Engineer: The target is 7,8-dihydroneopterin aldolase from Alphaproteobacteria: MSPFAPQAAPGLAQPAHVPSARSGRRKVFVRDLEVVASVGVYEHEKRYEQRIVLSLELDVEDAYDGRSDRLEHVLDYGAVVEAVTRLVQKEHVNLIETLAERIAGQCLSDQRVKRVRVRIEKPDVLPAVRSVGIEIERGI

The starting minibinder is: SELERRRARFKMENGGRHLSSMIDEGKASKETIKENIRVLEEIKEEGLYPREKAEKIIKVLKEKKAKV

Predicted structure:
Amino acid sequence: MSPFAPQAAPGLAQPAHVPSARSGRRKVFVRDLEVVASVGVYEHEKRYEQRIVLSLELDVEDAYDGRSDRLEHVLDYGAVVEAVTRLVQKEHVNLIETLAERIAGQCLSDQRVKRVRVRIEKPDVLPAVRSVGIEIERGI
Amino acid sequence: SELERRRARFKMENGGRHLSSMIDEGKASKETIKENIRVLEEIKEEGLYPREKAEKIIKVLKEKKAKV
């Protein structure tokens, strides 16, 4: 019996420090990805692109145990960035809320991704405002 | 850098367009317009965006402010 991880006992008692299965997720993140995109309902937003800033947090569960050191055994965050960028630049979207839902759905289509937080900011809407935006969290 | 210049372009141009739309729709007080123009003036003085183009954008906004 390991002195560090007691086996699950029948009944109620577990040591307070025993790791639980729900703590086995890995968080993959993208911070402040700047993309030039066509978004918004104003006529100038339909006519001219603007910067948006995307931030993602993906809660990942997979079989990776840390031994192989091979990229194909984990979620490739470079692939996430590329796919999200392509989605964002595909066509005009009126609402950044709609865009956030699409990004969340794309991320959750990978079976390893159990939950995602998506933040979308418009940093260039008003000079005196650093940014405006929304944040959603979705999980299957 | 090119990144800094690109960001300055979007802040000046998109910020200016949005402020202009708010003024046209009657959604901006003189004080709001003044505060936002002050930020555009600061961006102009940073030197990362063509000064003459910044001056034109700001001049139009100041002219609109005078009519509010």

Analyst: Every structure and binding outcome here is predicted, and none is measured.

Engineer: What's the verdict on S21F in the binder's first helix?

Analyst: Favourable: predicted binding improves. Serine rests against target Y42, while phenylalanine reaches both Y42 and H44, probably giving those rings a broader surface to lie on. Binder R17 loses its contact with target H44, but S21F is carried forward.

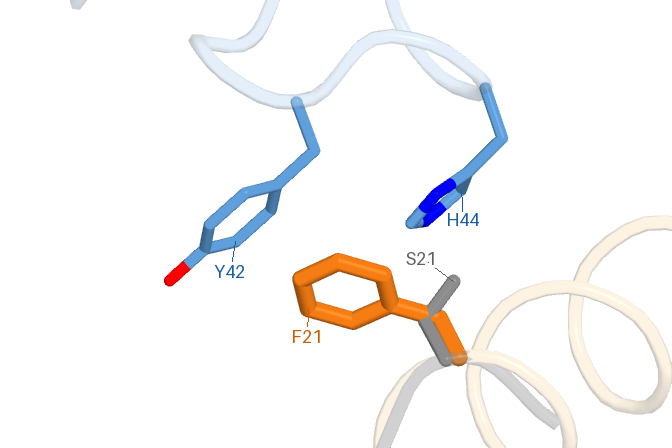
S21F beside target Y42 and H44, with the old side chain gray, the new one orange and target residues blue. In every panel, a dashed line is a polar contact in that particular model; a bond that most other predictions lack is treated as absent in the text.

Engineer: True or false: with N36W, the binder holds the target less well than the best design so far.

Analyst: True, predicted binding is far weaker. This second-helix asparagine touches target P127 and A128 and hydrogen-bonds to the A128 backbone. Tryptophan lies against L126 and P127 without that bond, and binder V39 and L40 lose contacts with the same target loop, suggesting the ring is too bulky.

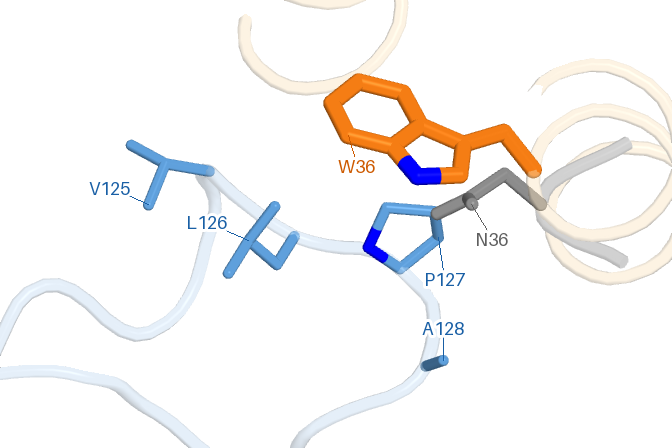
N36W with target V125, L126, P127 and A128.

Engineer: Would N14G, F21A and V39Q together tighten or loosen the grip?

Analyst: Loosen it, in the prediction. Glycine gives up a hydrogen bond to the target's E49 backbone and contact with Q50. Alanine no longer reaches target H44, while glutamine touches P127 and A128 as valine does. The blame can't be pinned on one change.

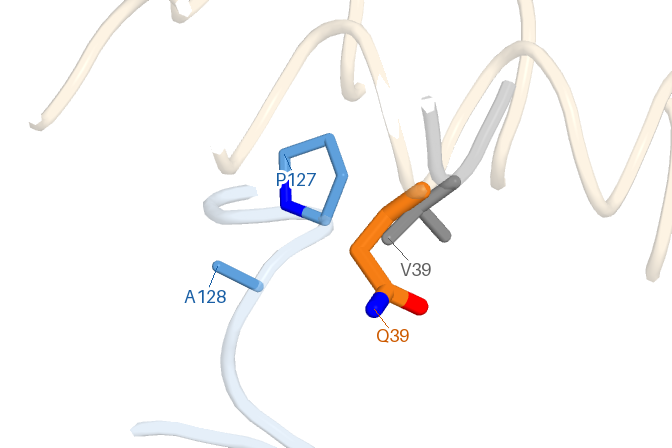
V39Q with target P127 and A128.

Engineer: Would M12L be a gain or a loss for binding?

Analyst: A predicted gain, so it joins S21F. Neither side chain touches the target steadily, so the contacts don't explain it.

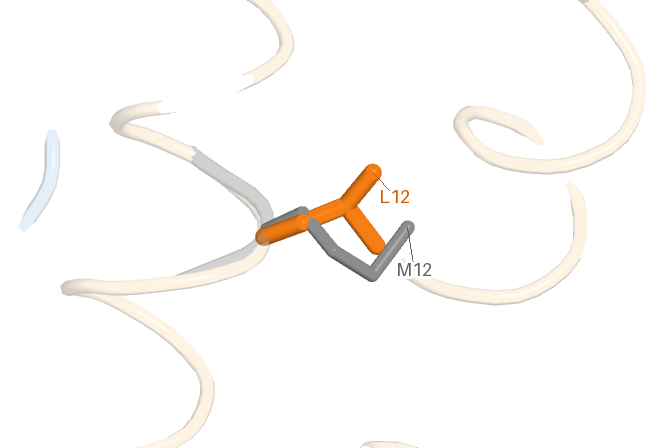
M12L, with no target residue close enough to draw.

Engineer: What's the verdict on G16A?

Analyst: Neutral, with predicted binding about the same. Neither residue makes lasting contact with the target. Binder K11 trades its salt bridge with target D124 for contact with P127 and hydrogen bonds to the L126 and V129 backbones. The change isn't kept.

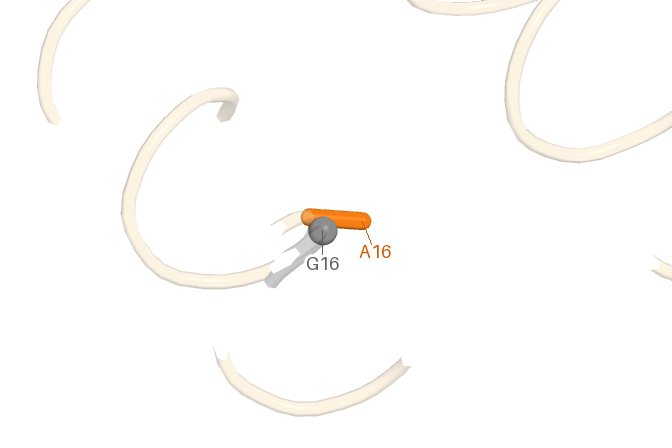
G16A, with no target residue near enough to show.

Engineer: True or false: L40R weakens binding.

Analyst: True, and the predicted loss is large. Leucine, in the second helix, sits against target P127. With arginine the binder can't be placed reliably; a long, charged side chain plausibly suits that nonpolar ring poorly.

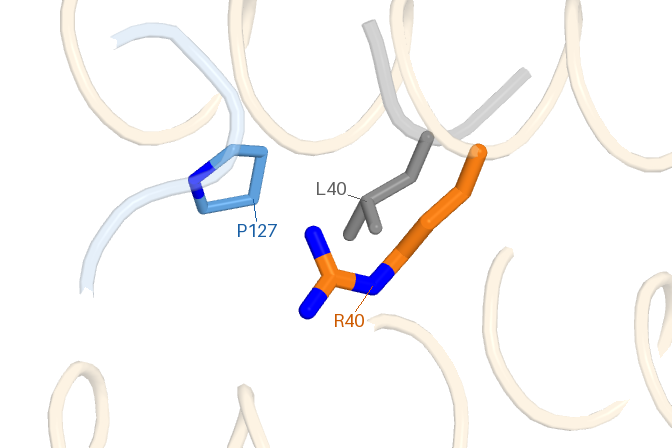
L40R laid onto the earlier design's pose, beside target P127.

Engineer: Would R7I, R17K and M22Y tighten or loosen the grip?

Analyst: They're predicted to loosen it greatly. Beforehand, R7 forms a salt bridge with target E34, R17 lies against target H44 and Y48, and M22 touches target L126. The variant has no dependable pose, so its contacts and each change's share are unknown.

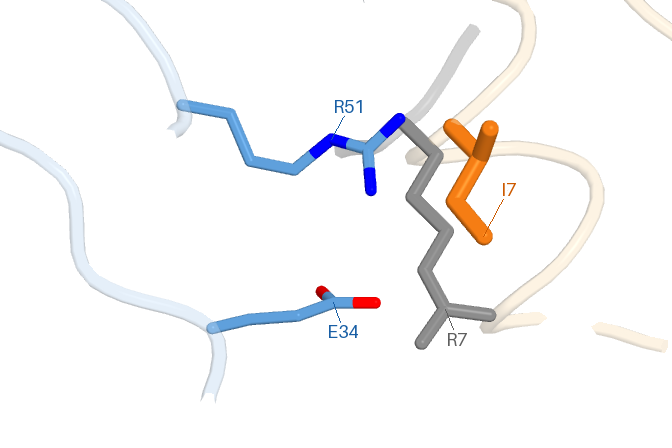
R7I with target E34 and R51.

Engineer: Would H18N be a gain or a loss?

Analyst: Neither one, as modelled. Histidine touches target Y42, V125 and L126 and hydrogen-bonds to H44. Asparagine keeps that bond and the V125 contact and adds a bond to the V125 backbone, perhaps offsetting the lost packing. Histidine stays.

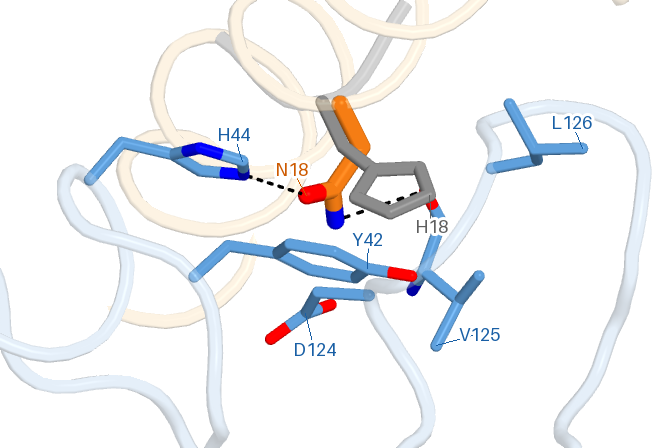
H18N with target Y42, H44, D124, V125 and L126.

Engineer: What's the verdict on R7E?

Analyst: Unfavourable, with weaker predicted binding. Arginine pairs with target E34 but sits near the positively charged R51. Glutamate pairs with R51 instead. That suggests the E34 bridge is worth more, or that an acid near E34 carries its own cost.

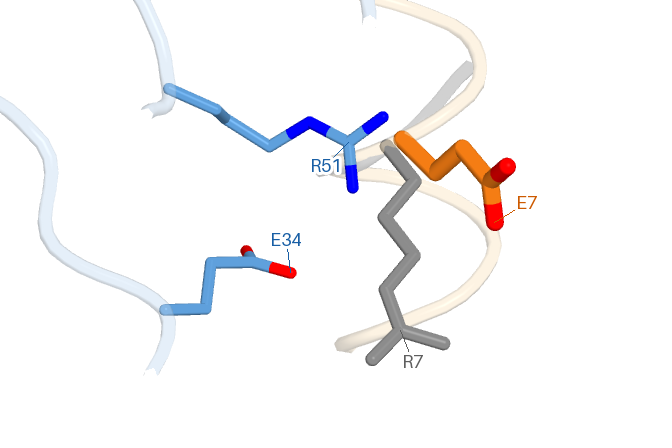
R7E with target E34 and R51.

Engineer: True or false: with R7Y, G15N and F21Y, binding falls below that of the best design so far.

Analyst: True, it's predicted to fall far below, with no trustworthy pose. The changes put at risk R7's bridge to target E34, G15's backbone bond to target D124, and F21's fit against target Y42 and H44. Which matters most is unresolved.

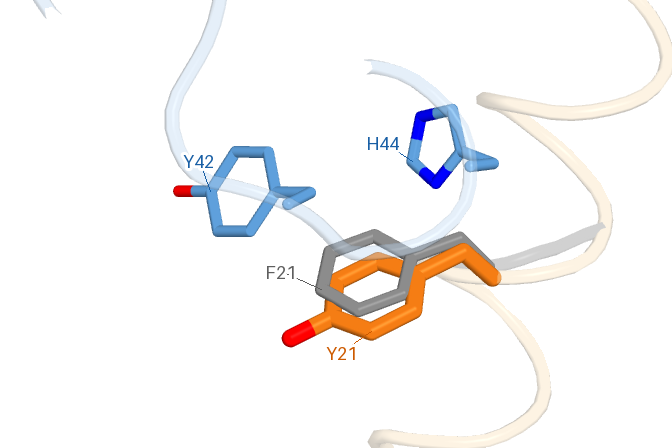
F21Y laid onto the earlier design's pose, beside target Y42 and H44.

Engineer: Would R7Q, N14H and R17W tighten or loosen the grip?

Analyst: Loosen it sharply, by the prediction. Glutamine reduces the salt bridge with target E34 to a hydrogen bond. Histidine bonds to target Q50 instead of the E49 backbone, and tryptophan covers target H44 and Y48 as arginine does. The altered polar contacts may be responsible, but none is isolated.

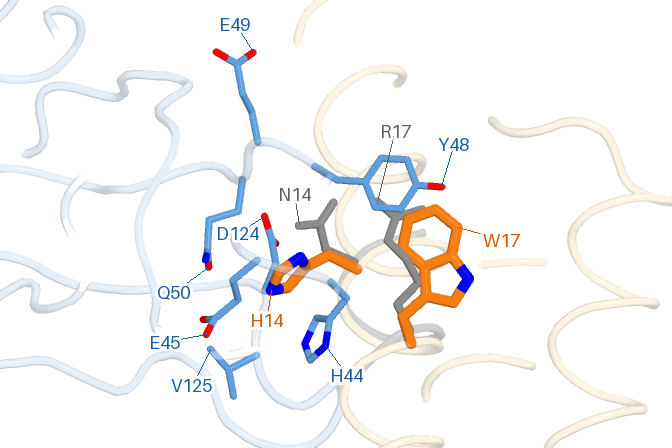
N14H and R17W with target H44, Y48, E49, Q50 and D124.

Engineer: Would H18A be a gain or a loss?

Analyst: A predicted loss. Alanine keeps only the contact with target V125. Asparagine also sheds the Y42 and L126 packing without a net cost, so hydrogen bonding here, which alanine's side chain can't supply, seems to matter.

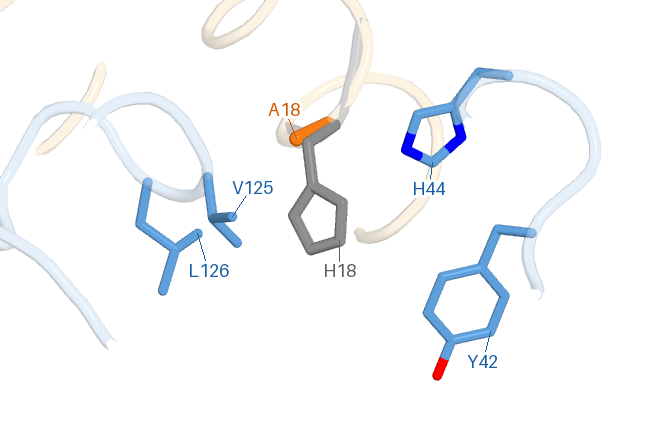
H18A with target Y42, H44, V125 and L126.

Engineer: What's the verdict on F10Q?

Analyst: Unfavourable, with much weaker computed binding. Phenylalanine spreads over V36, Q50 and R51 on the target's strands and touches D124. Glutamine gains a bond to the R51 backbone but leaves V36 and Q50. A polar bond apparently can't replace that broad nonpolar cover.

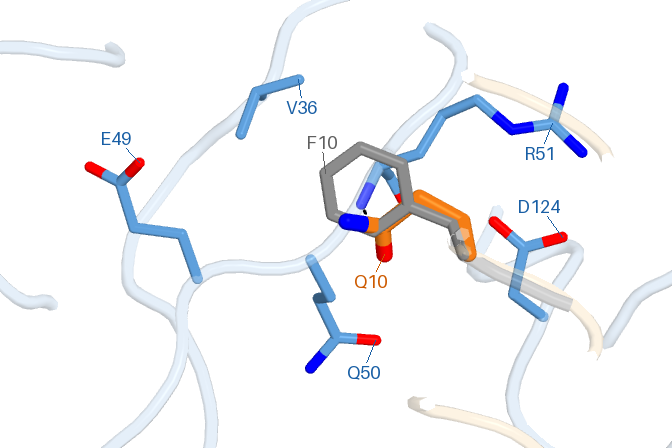
F10Q with target V36, E49, Q50, R51 and D124.

Engineer: True or false: G15S, G16A and H18N together weaken binding.

Analyst: False; predicted binding improves, and all three are kept. Serine retains glycine's backbone bond to target D124 and adds contact with L126 and P127. Asparagine packs less widely than histidine but bonds to target H44 and the D124 and V125 backbones. Binder K11 reaches the target's L126 and V129 backbones, as with G16A alone. Since G16A and H18N are each neutral separately, the gain may come from serine or from the combination.

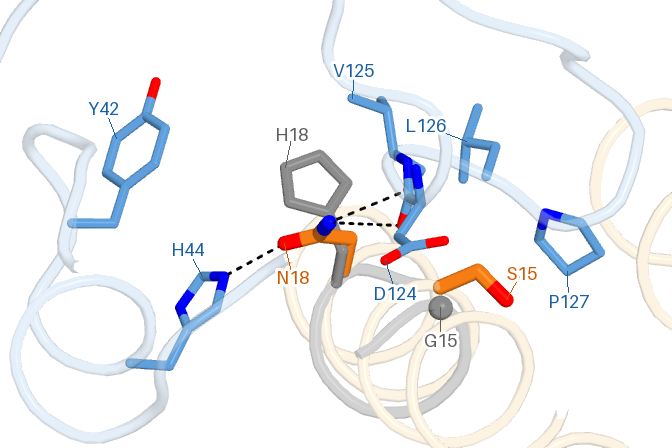
H18N and G15S with target Y42, H44 and D124 through P127.

Engineer: Would F10R, M22I and N36Y tighten or loosen the grip?

Analyst: They're expected to loosen it badly, and no reliable pose emerges. The variant replaces the ring covering target V36, Q50 and R51, the methionine against L126, and the asparagine bonded to A128. That fits the earlier losses at binder positions 10 and 36, without singling out either.

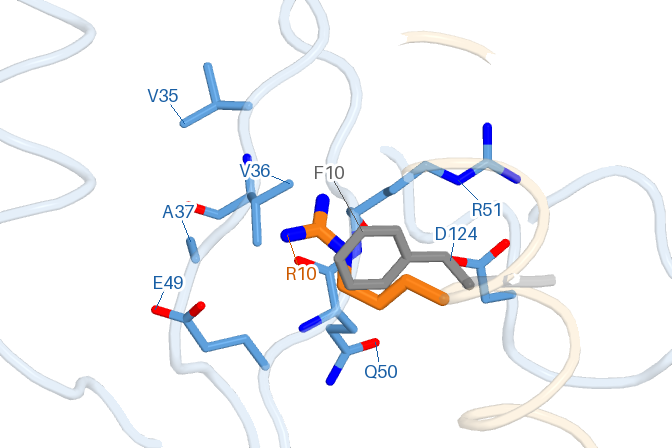
F10R laid onto the earlier design's pose, near target V36, Q50, R51 and D124.

Engineer: Would R7I, S15T and L40V be a gain or a loss?

Analyst: A large predicted loss. Isoleucine loses the salt bridge and only grazes target E34 and R51. Threonine keeps the backbone bond and touches more of the target's D124 to P127 stretch, while valine still meets P127. Binder K11 loses its hold on target L126 and P127. Lost charge pairing and crowding could both contribute.

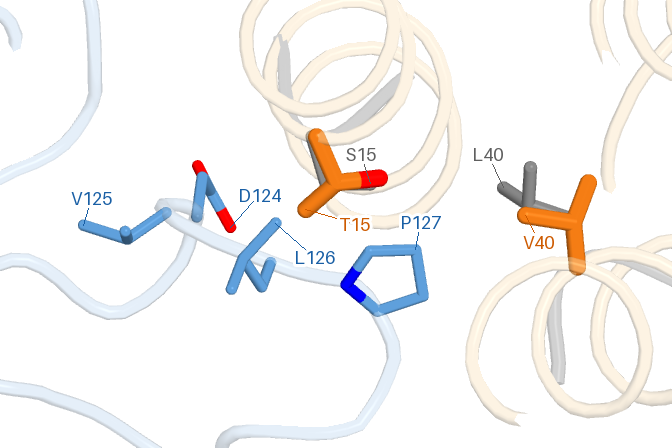
S15T and L40V with target D124, V125, L126 and P127.

Engineer: Which design comes out best overall?

Analyst: The one carrying M12L, G15S, G16A, H18N and S21F, with a confidently modelled interface and far better predicted binding than the start: SELERRRARFKLENSARNLSFMIDEGKASKETIKENIRVLEEIKEEGLYPREKAEKIIKVLKEKKAKV

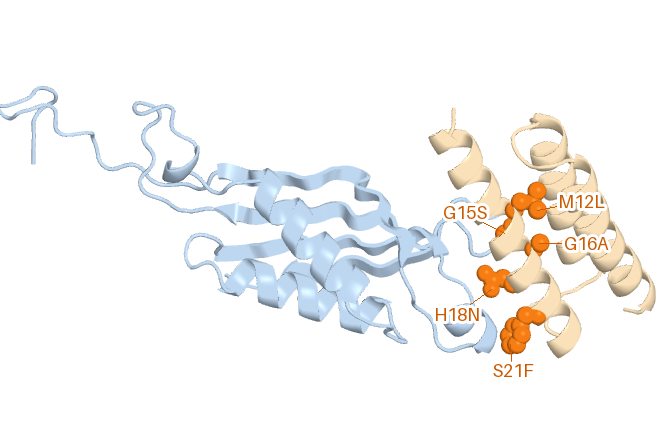
The final complex, target pale blue and binder pale orange, with side chains that differ from the start as orange spheres.

Engineer: So what does this target want from a binder?

Analyst: On the first helix, the predictions favour phenylalanine at 10 over target V36, Q50 and R51, another at 21 against target Y42 and H44, and arginine at 7 paired with target E34. Position 18 suits a hydrogen-bonding side chain. Binder K11, N14 and a small S15 bond to the target's backbone, while R17, L19 and M22 add packing, though their separate worth is untested. Leucine at 12 is favoured without direct contact.

On the second helix, they favour asparagine at 36 bonded to the target's A128 backbone, with nonpolar V39 and L40 against target P127. They argue against glutamate at 7, a polar replacement at 10, alanine at 18, a bulky ring at 36 and arginine at 40.